# Reading a minibinder's interface with a recombinase

A lone tryptophan sits in a loop of the target, a recombinase from Desulfosporosinus metallidurans, possibly represented here by one domain. Nearby lie a charge-rich helix and a strand bearing isoleucines.

Target sequence: MINVVAYVRSNSDNQWDKSIDTQVRAIKEYAEKENLNIIEIYIDRAISAMDDNRTDFQRMIENSKLKTFEQVIVHKLDRFSRNRYDFDQYEQTLKKNGVDVRSVLESLDDSPESIIIT

Starting binder, 81 residues: SNNYKDRELTLEYKGKTYTLVKDYDPKKPESDDIYYLNVDGGLLAILMDGKIFPKTGLSEEEKKEYIKVFKELIKEIKKQQ

Backbone model:
């Protein structure tokens, strides 16, 4: 069983599909299906879109150096990063520490079940 | 009725209002419950798969206090089931 962490981020705009509850349940179910052990949940509350105060995100990146987890699970990739540059830089940092980024919604598009249509 | 969702329990402790919220999947009643501890409207900790996940970045003293409150509220909400 692989050790993983979850990263969830609240939306200050109160959108239902981005609530912490929805993200946590989706990640829990994904981890169960993939036989993953969630050891930590990192949580950021978005106060302002102009102020990227991702305190727990930065802690997660720093803690990847400890090599206690092998994956970061997010509900959707836009929870992990706000743009391509941001994604590439932090994904590369995590990869150097042996950590892959996984997404529940984007992984459904790549699943064997989603490819096989009969 | 909200028998399966939005069940909550509130506790005043050291001048703070703690709210425990029980979340369940009504479409999958056999799925495990997830519990959320809020303090003064902010999410503070999650209980999932028998583990407590406090928000990171808290002092060790804050974590011990919140975990203690969380465990007490979990005991109380389970007595009501």
């Amino acid at each position: 069983m692989i050790n993983v962490v979850a990263y969830v981020r609240s939306n200050s705009d109160n959108q239902w599909d981005k609530s912490i509850d929805t993200q946590v349940r989706a990640i829990k179910e994904y981890a169960e299906k993939e036989n993953l052990n969630i050891i930590e949940i990192y949580i950021d509350r978005a106060i302002s879109a102009m102020d990227d105060n991702r305190t727990d995100f930065q802690r997660m990146i720093e803690n990847s150096k400890l090599k206690t987890f092998e994956q970061v699970i997010v509900h959707k990739l836009d929870r992990f990063s706000r743009n391509r540059y941001d994604f590439d830089q932090y994904e590369q940092t995590l990869k150097k520490n042996g950590v892959d980024v996984r997404s529940v919604l984007e992984s459904l598009d790549d699943s064997p079940e989603s490819i096989i249509i009969t | 009725s909200n028998n399966y969702k939005d069940r909550e329990l509130t506790l005043e402790y050291k001048g703070k209002t703690y709210t425990l919220v029980k979340d369940y999947d009504p479409k999958k009643p056999e799925s495990d419950d997830i519990y959320y501890l809020n303090v003064d409207g902010g999410l503070l900790a999650i209980l999932m798969d028998g583990k407590i996940f406090p928000k990171t970045g808290l002092s060790e003293e804050e974590k011990k206090e919140y975990i203690k409150v969380f465990k007490e509220l979990i005991k109380e909400i389970k007595k009501q089931q």

All structures and binding effects here are computed, not measured. Every mutation is in the binder, and each mutant is built on and compared with the running best, initially the starting design.

## V21I

Binder Val21, on strand 2, has no steady target contact. What is the predicted consequence of V21I?

Improvement, and the mutation is kept. Ile21 makes no steady contact either, but binder Tyr4 gains target Trp16, binder Tyr36 gains target Val24, and binder Asp33 pairs with target Arg25. The larger side chain may help indirectly by adjusting the binder's packing.

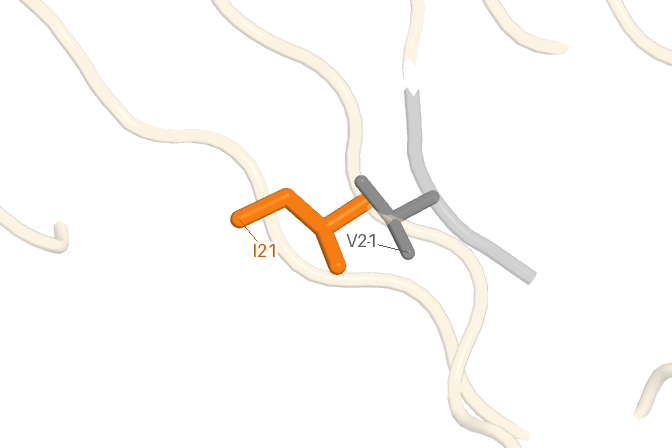
V21I, with no target residue close enough to draw; close-ups show old side chains in gray, new ones in orange and target residues in blue. In every panel, a dashed line is a polar contact in that particular model; the description keeps to bonds found in a majority of the models.

## V39E

Binder Val39, on strand 3, also lacks steady target contact. Is the predicted effect of V39E positive, negative or null?

Strongly negative. Glu39 gains no lasting partner, so contacts do not explain the loss. A charge replacing a strand-favoring hydrophobic residue may unsettle the fold.

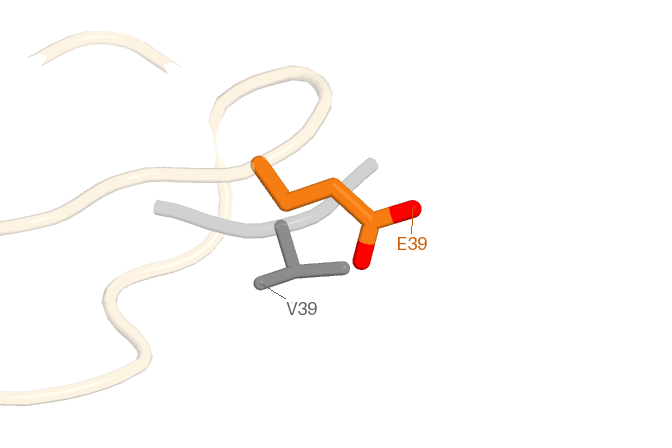
V39E, with no target residue near enough to show.

## Y4F and I34Y

Binder Tyr4 rests against target Trp16, and binder Ile34 against target Val24, Arg25 and Lys28. What is the likely effect of Y4F with I34Y?

Likely a large loss in binding, with no reliable pose. Tyrosine may be too bulky against the helix, but the hydroxyl lost at position 4 could also matter.

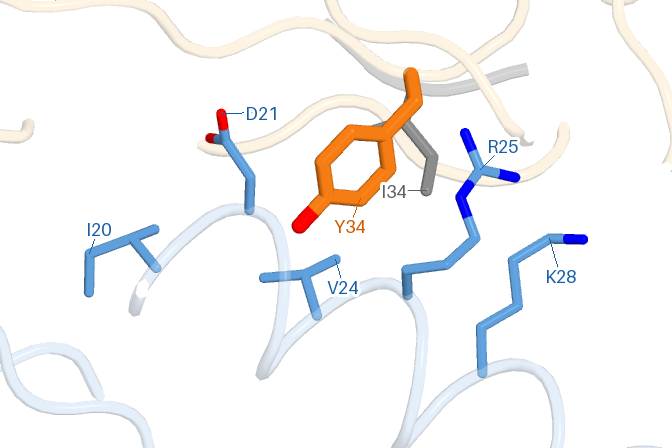
I34Y, overlaid on the earlier pose, beside target Ile20, Asp21, Val24, Arg25 and Lys28.

## G57Q

Binder Gly57, in a loop, grazes target Arg59. Which word describes the modelled consequence of G57Q?

Decline. Gln57 still only brushes Arg59, while binder Thr56 loses its packing on target Glu40 and Tyr42. Binder Leu43 replaces Tyr4 against target Trp16. The loop may need glycine's backbone freedom.

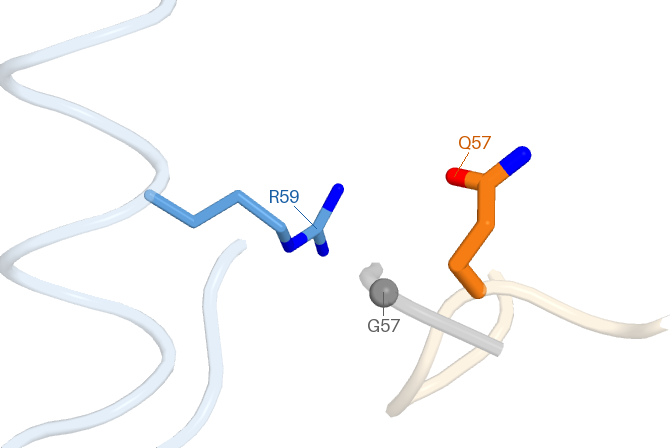
G57Q beside target Arg59.

## D49K

Binder Asp49 forms a salt bridge with target Lys28 but lies near the like-charged target Glu32. Is the computed effect of D49K positive, negative or null?

Strongly negative, and no convincing pose emerges. Repulsion between the new lysine and target Lys28 plausibly outweighs any attraction to Glu32.

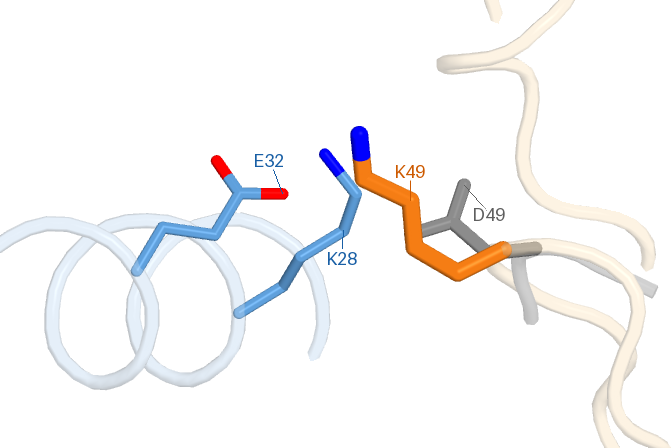
D49K near target Lys28 and Glu32.

## K51E

Binder Lys51, on strand 5, makes only glancing contact with target Ile38 and Ile39. What is K51E likely to do?

Likely weaken binding greatly, leaving the pose uncertain. Such light contacts do not explain this, though another acid near binder Asp49 and target Glu40 may be unfavorable.

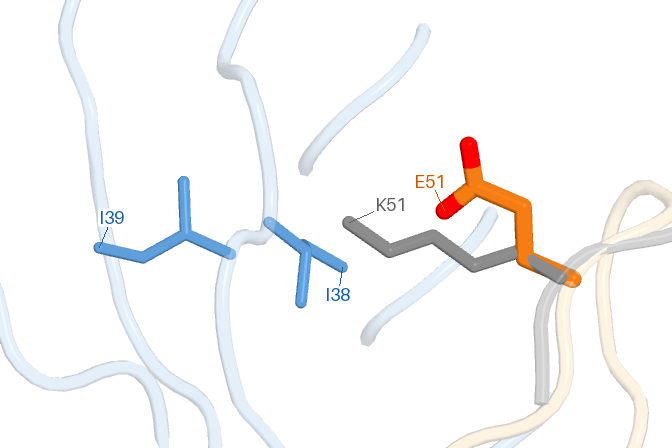
K51E, overlaid on the earlier pose, near target Ile38 and Ile39.

## D25N and Y36A

Binder Asp25 lies against target Arg25 and near target Glu29; binder Tyr36 covers target Ile20, Asp21 and Val24. What is predicted for D25N with Y36A?

Decline. Asn25 keeps the arginine contact without the charge conflict with Glu29, but Ala36 hardly reaches Asp21. Losing the ring's coverage is the likelier cause, although neither mutation is tested alone.

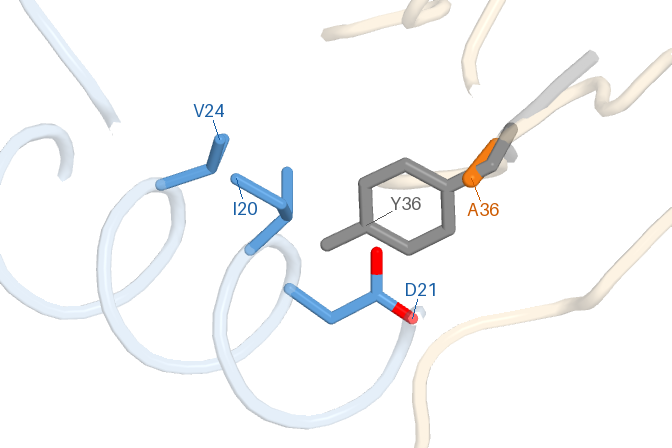
Y36A beside target Ile20, Asp21 and Val24.

## G42E

Binder Gly42, on strand 4, just brushes target Arg45. Is the expected effect of G42E positive, negative or null?

Strongly positive, making this the running best. Glu42 lies against target Gln15, and binder Tyr36 takes over from Tyr4 at target Trp16 while hydrogen-bonding to target Asp21. Glutamate probably fills vacant space, and its charge may suit the nearby arginine.

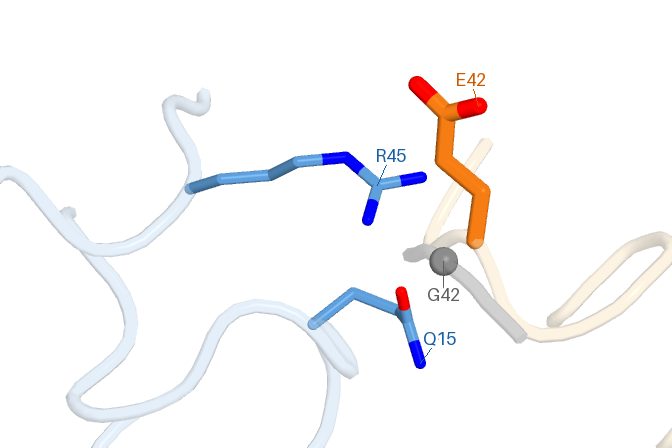
G42E with target Gln15 and Arg45.

## S31E

Binder Ser31, in a loop, has marginal contact with target Arg25. What is the likely effect of S31E?

Likely no real change, and it is dropped. Glu31 finds no steady partner, although binder Asp23 gains a backbone hydrogen bond to Arg25. Merely placing an acid near an arginine seems insufficient.

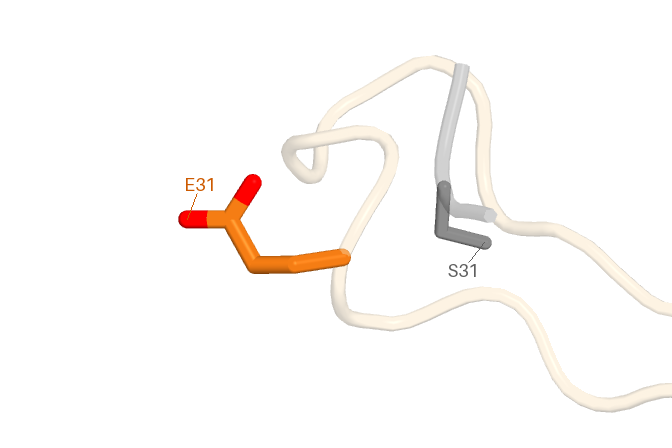
S31E, with the old binder overlaid on the new pose and no target residue within drawing range.

## D6Y and D23S

Binder Asp6 has no steady target contact; binder Asp23 pairs with target Arg25 but sits near the like-charged target Asp21. What verdict fits the prediction for D6Y with D23S?

Improvement, and both are carried forward. Tyr6 packs against target Trp16, Lys18 and Asp21, hydrogen-bonding to the last. Ser23 hydrogen-bonds to both Asp21 and Arg25, and binder Tyr4 settles against that arginine. Added aromatic packing and relieved repulsion may both contribute.

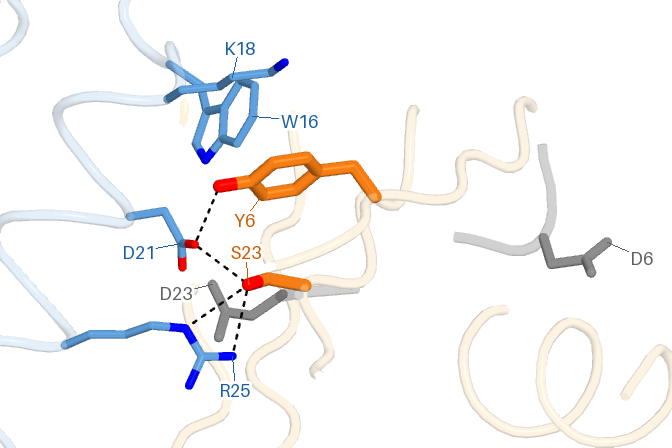
D6Y and D23S among target Trp16, Lys18, Asp21 and Arg25.

## D33S and F53Q

Binder Asp33 now grazes target Arg25, while binder Phe53 spans target Ile38, Ile39, Glu40 and Ile41. Is the modelled effect of D33S with F53Q positive, negative or null?

Negative. Ser33 remains peripheral, Gln53 retains only Ile41, and salt bridges to target Lys28 and Asp56 disappear. Polar glutamine probably covers the isoleucines poorly, though D33S may share responsibility.

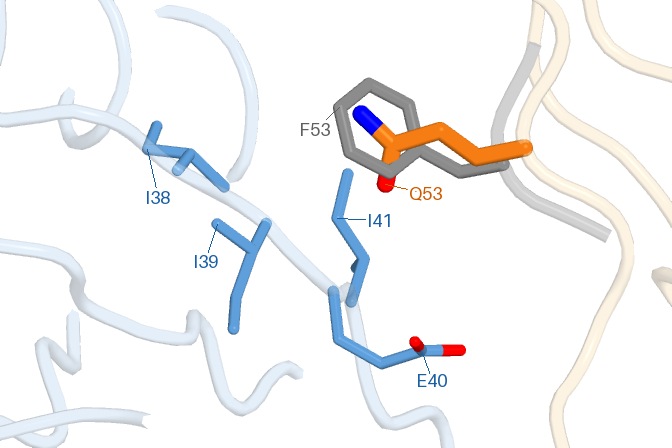
F53Q beside target Ile38, Ile39, Glu40 and Ile41.

## D49S

Binder Asp49 leans on and pairs with target Lys28, still near target Glu32. What is D49S likely to do?

Likely little to binding, so aspartate stays. Ser49 scarcely reaches either residue, and lost attraction and lost repulsion may cancel. The salt bridge looks dispensable, suggesting that D49K suffers from what lysine adds.

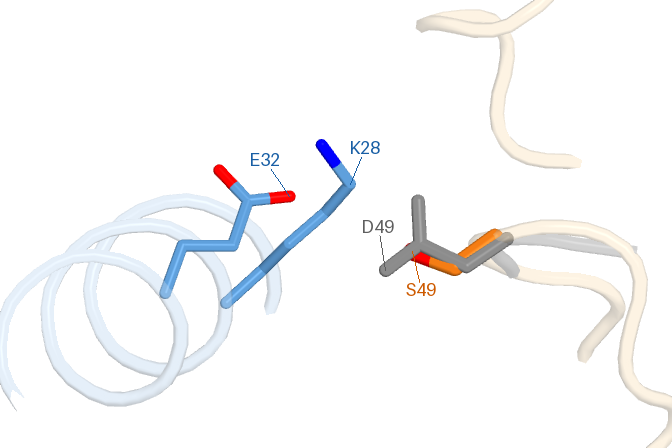
D49S near target Lys28 and Glu32.

## S23T and I34L

Binder Ser23 hydrogen-bonds to target Asp21 and Arg25, and binder Ile34 now rests only on Arg25. What change is predicted for S23T with I34L?

None, so neither is kept. Thr23 preserves the side-chain hydrogen bonds and Leu34 reaches target Val24, but binder Tyr6 slips off target Trp16 and Lys18. Gains and losses appear to balance.

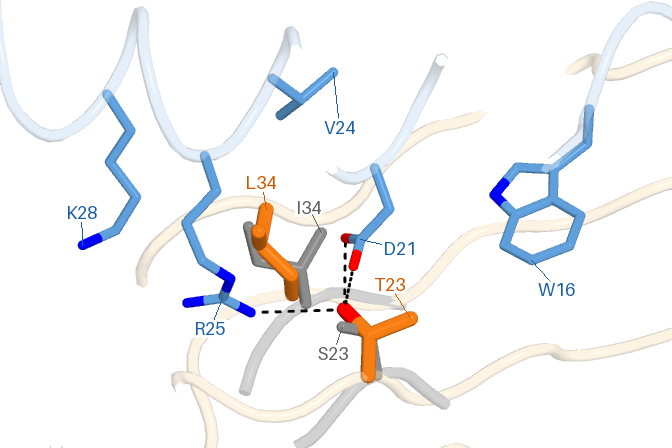
S23T and I34L with target Trp16, Asp21, Val24, Arg25 and Lys28.

## Y4E

Binder Tyr4, in a loop, lies against target Arg25. Is the computed effect of Y4E positive, negative or null?

Essentially null, and tyrosine stays. Glu4 makes no steady contact and binder Asp32 loses its bonds to the helix, but binder Asp25 and Ile34 gain packing on target Arg25 and Val24, respectively. These may compensate.

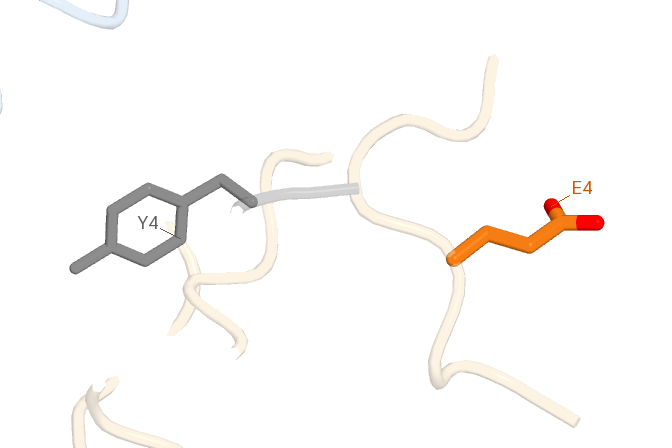
Y4E, with the old binder overlaid on the new pose and no target residue close enough to draw.

## F53Y

Binder Phe53 covers the target from Ile38 through Ile41. What is the likely effect of F53Y?

Likely no real change, so phenylalanine stays. Tyr53 keeps that packing and, along with binder Lys51, hydrogen-bonds to the backbone of target Ile38. These bonds may only repay the cost of displacing water.

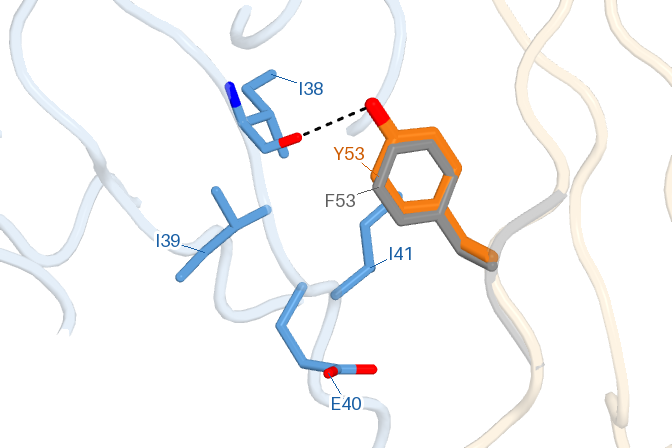
F53Y against target Ile38, Ile39, Glu40 and Ile41.

## Y4E and F53M

Binder Tyr4 contacts target Arg25, and binder Phe53 the stretch from target Ile38 to Ile41. Which word describes the predicted consequence of Y4E with F53M?

Decline. Glu4 again lacks a partner, Met53 holds only Ile38 and Ile41, and binder Ile46 loses target Ile43. Since Y4E alone is neutral, methionine is the probable cause.

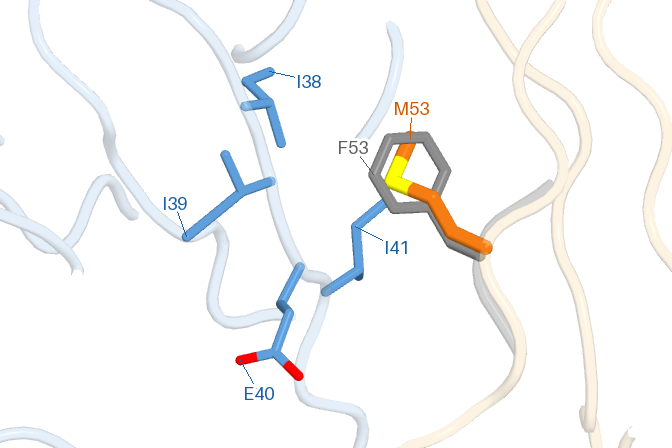
F53M, from the Y4E double mutant, beside target Ile38, Ile39, Glu40 and Ile41.

## Y4K and F53M

Binder Tyr4 again starts against target Arg25, and binder Phe53 across target Ile38 to Ile41. Is the expected effect of Y4K with F53M positive, negative or null?

Negative. Both new side chains keep their predecessors' partners, yet binder Ile46 again loses target Ile43, and binder Asp32 loses its salt bridge to target Lys28. Flexible methionine may support this patch less well than a ring, though lysine beside arginine could also hurt.

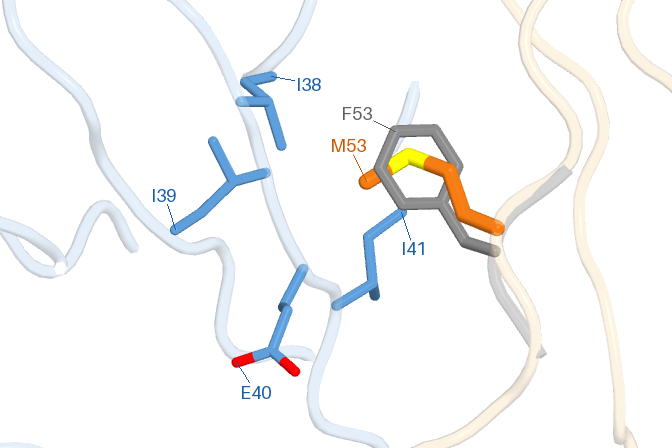
F53M, from the Y4K double mutant, beside target Ile38, Ile39, Glu40 and Ile41.

## The resulting design

The overall best combines V21I, G42E, D6Y and D23S. It is predicted to bind far better than the start, with a confidently modelled interface.

Final sequence: SNNYKYRELTLEYKGKTYTLIKSYDPKKPESDDIYYLNVDGELLAILMDGKIFPKTGLSEEEKKEYIKVFKELIKEIKKQQ

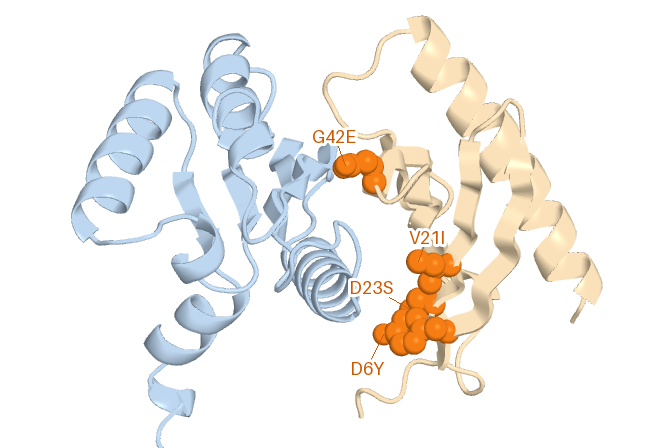
The final complex, with the target pale blue, the binder pale orange and side chains that differ from the start as orange spheres.

## What this target wants

The predictions favor aromatic rings at binder positions 6 and 36, around target Trp16 and Asp21, and a small hydroxyl-bearing residue at 23, bridging target Asp21 and Arg25, although these preferences come from paired mutations. They also favor isoleucine at binder position 21 and glutamate at 42, which in the final model touch target Trp16 and form a salt bridge with target Arg45, respectively.

Along the target's isoleucine-rich stretch, binder position 53 does best with phenylalanine or tyrosine, accompanied by the hydrophobic binder Leu43 and Ile46, which are never varied. Binder positions 4 and 31 tolerate glutamate, and 49 accepts aspartate or serine.

The predictions argue against lysine at binder position 49, glutamate at 39 or 51, glutamine at 57 and, less certainly, a bulky ring at 34 or a nonaromatic side chain at 36 or 53.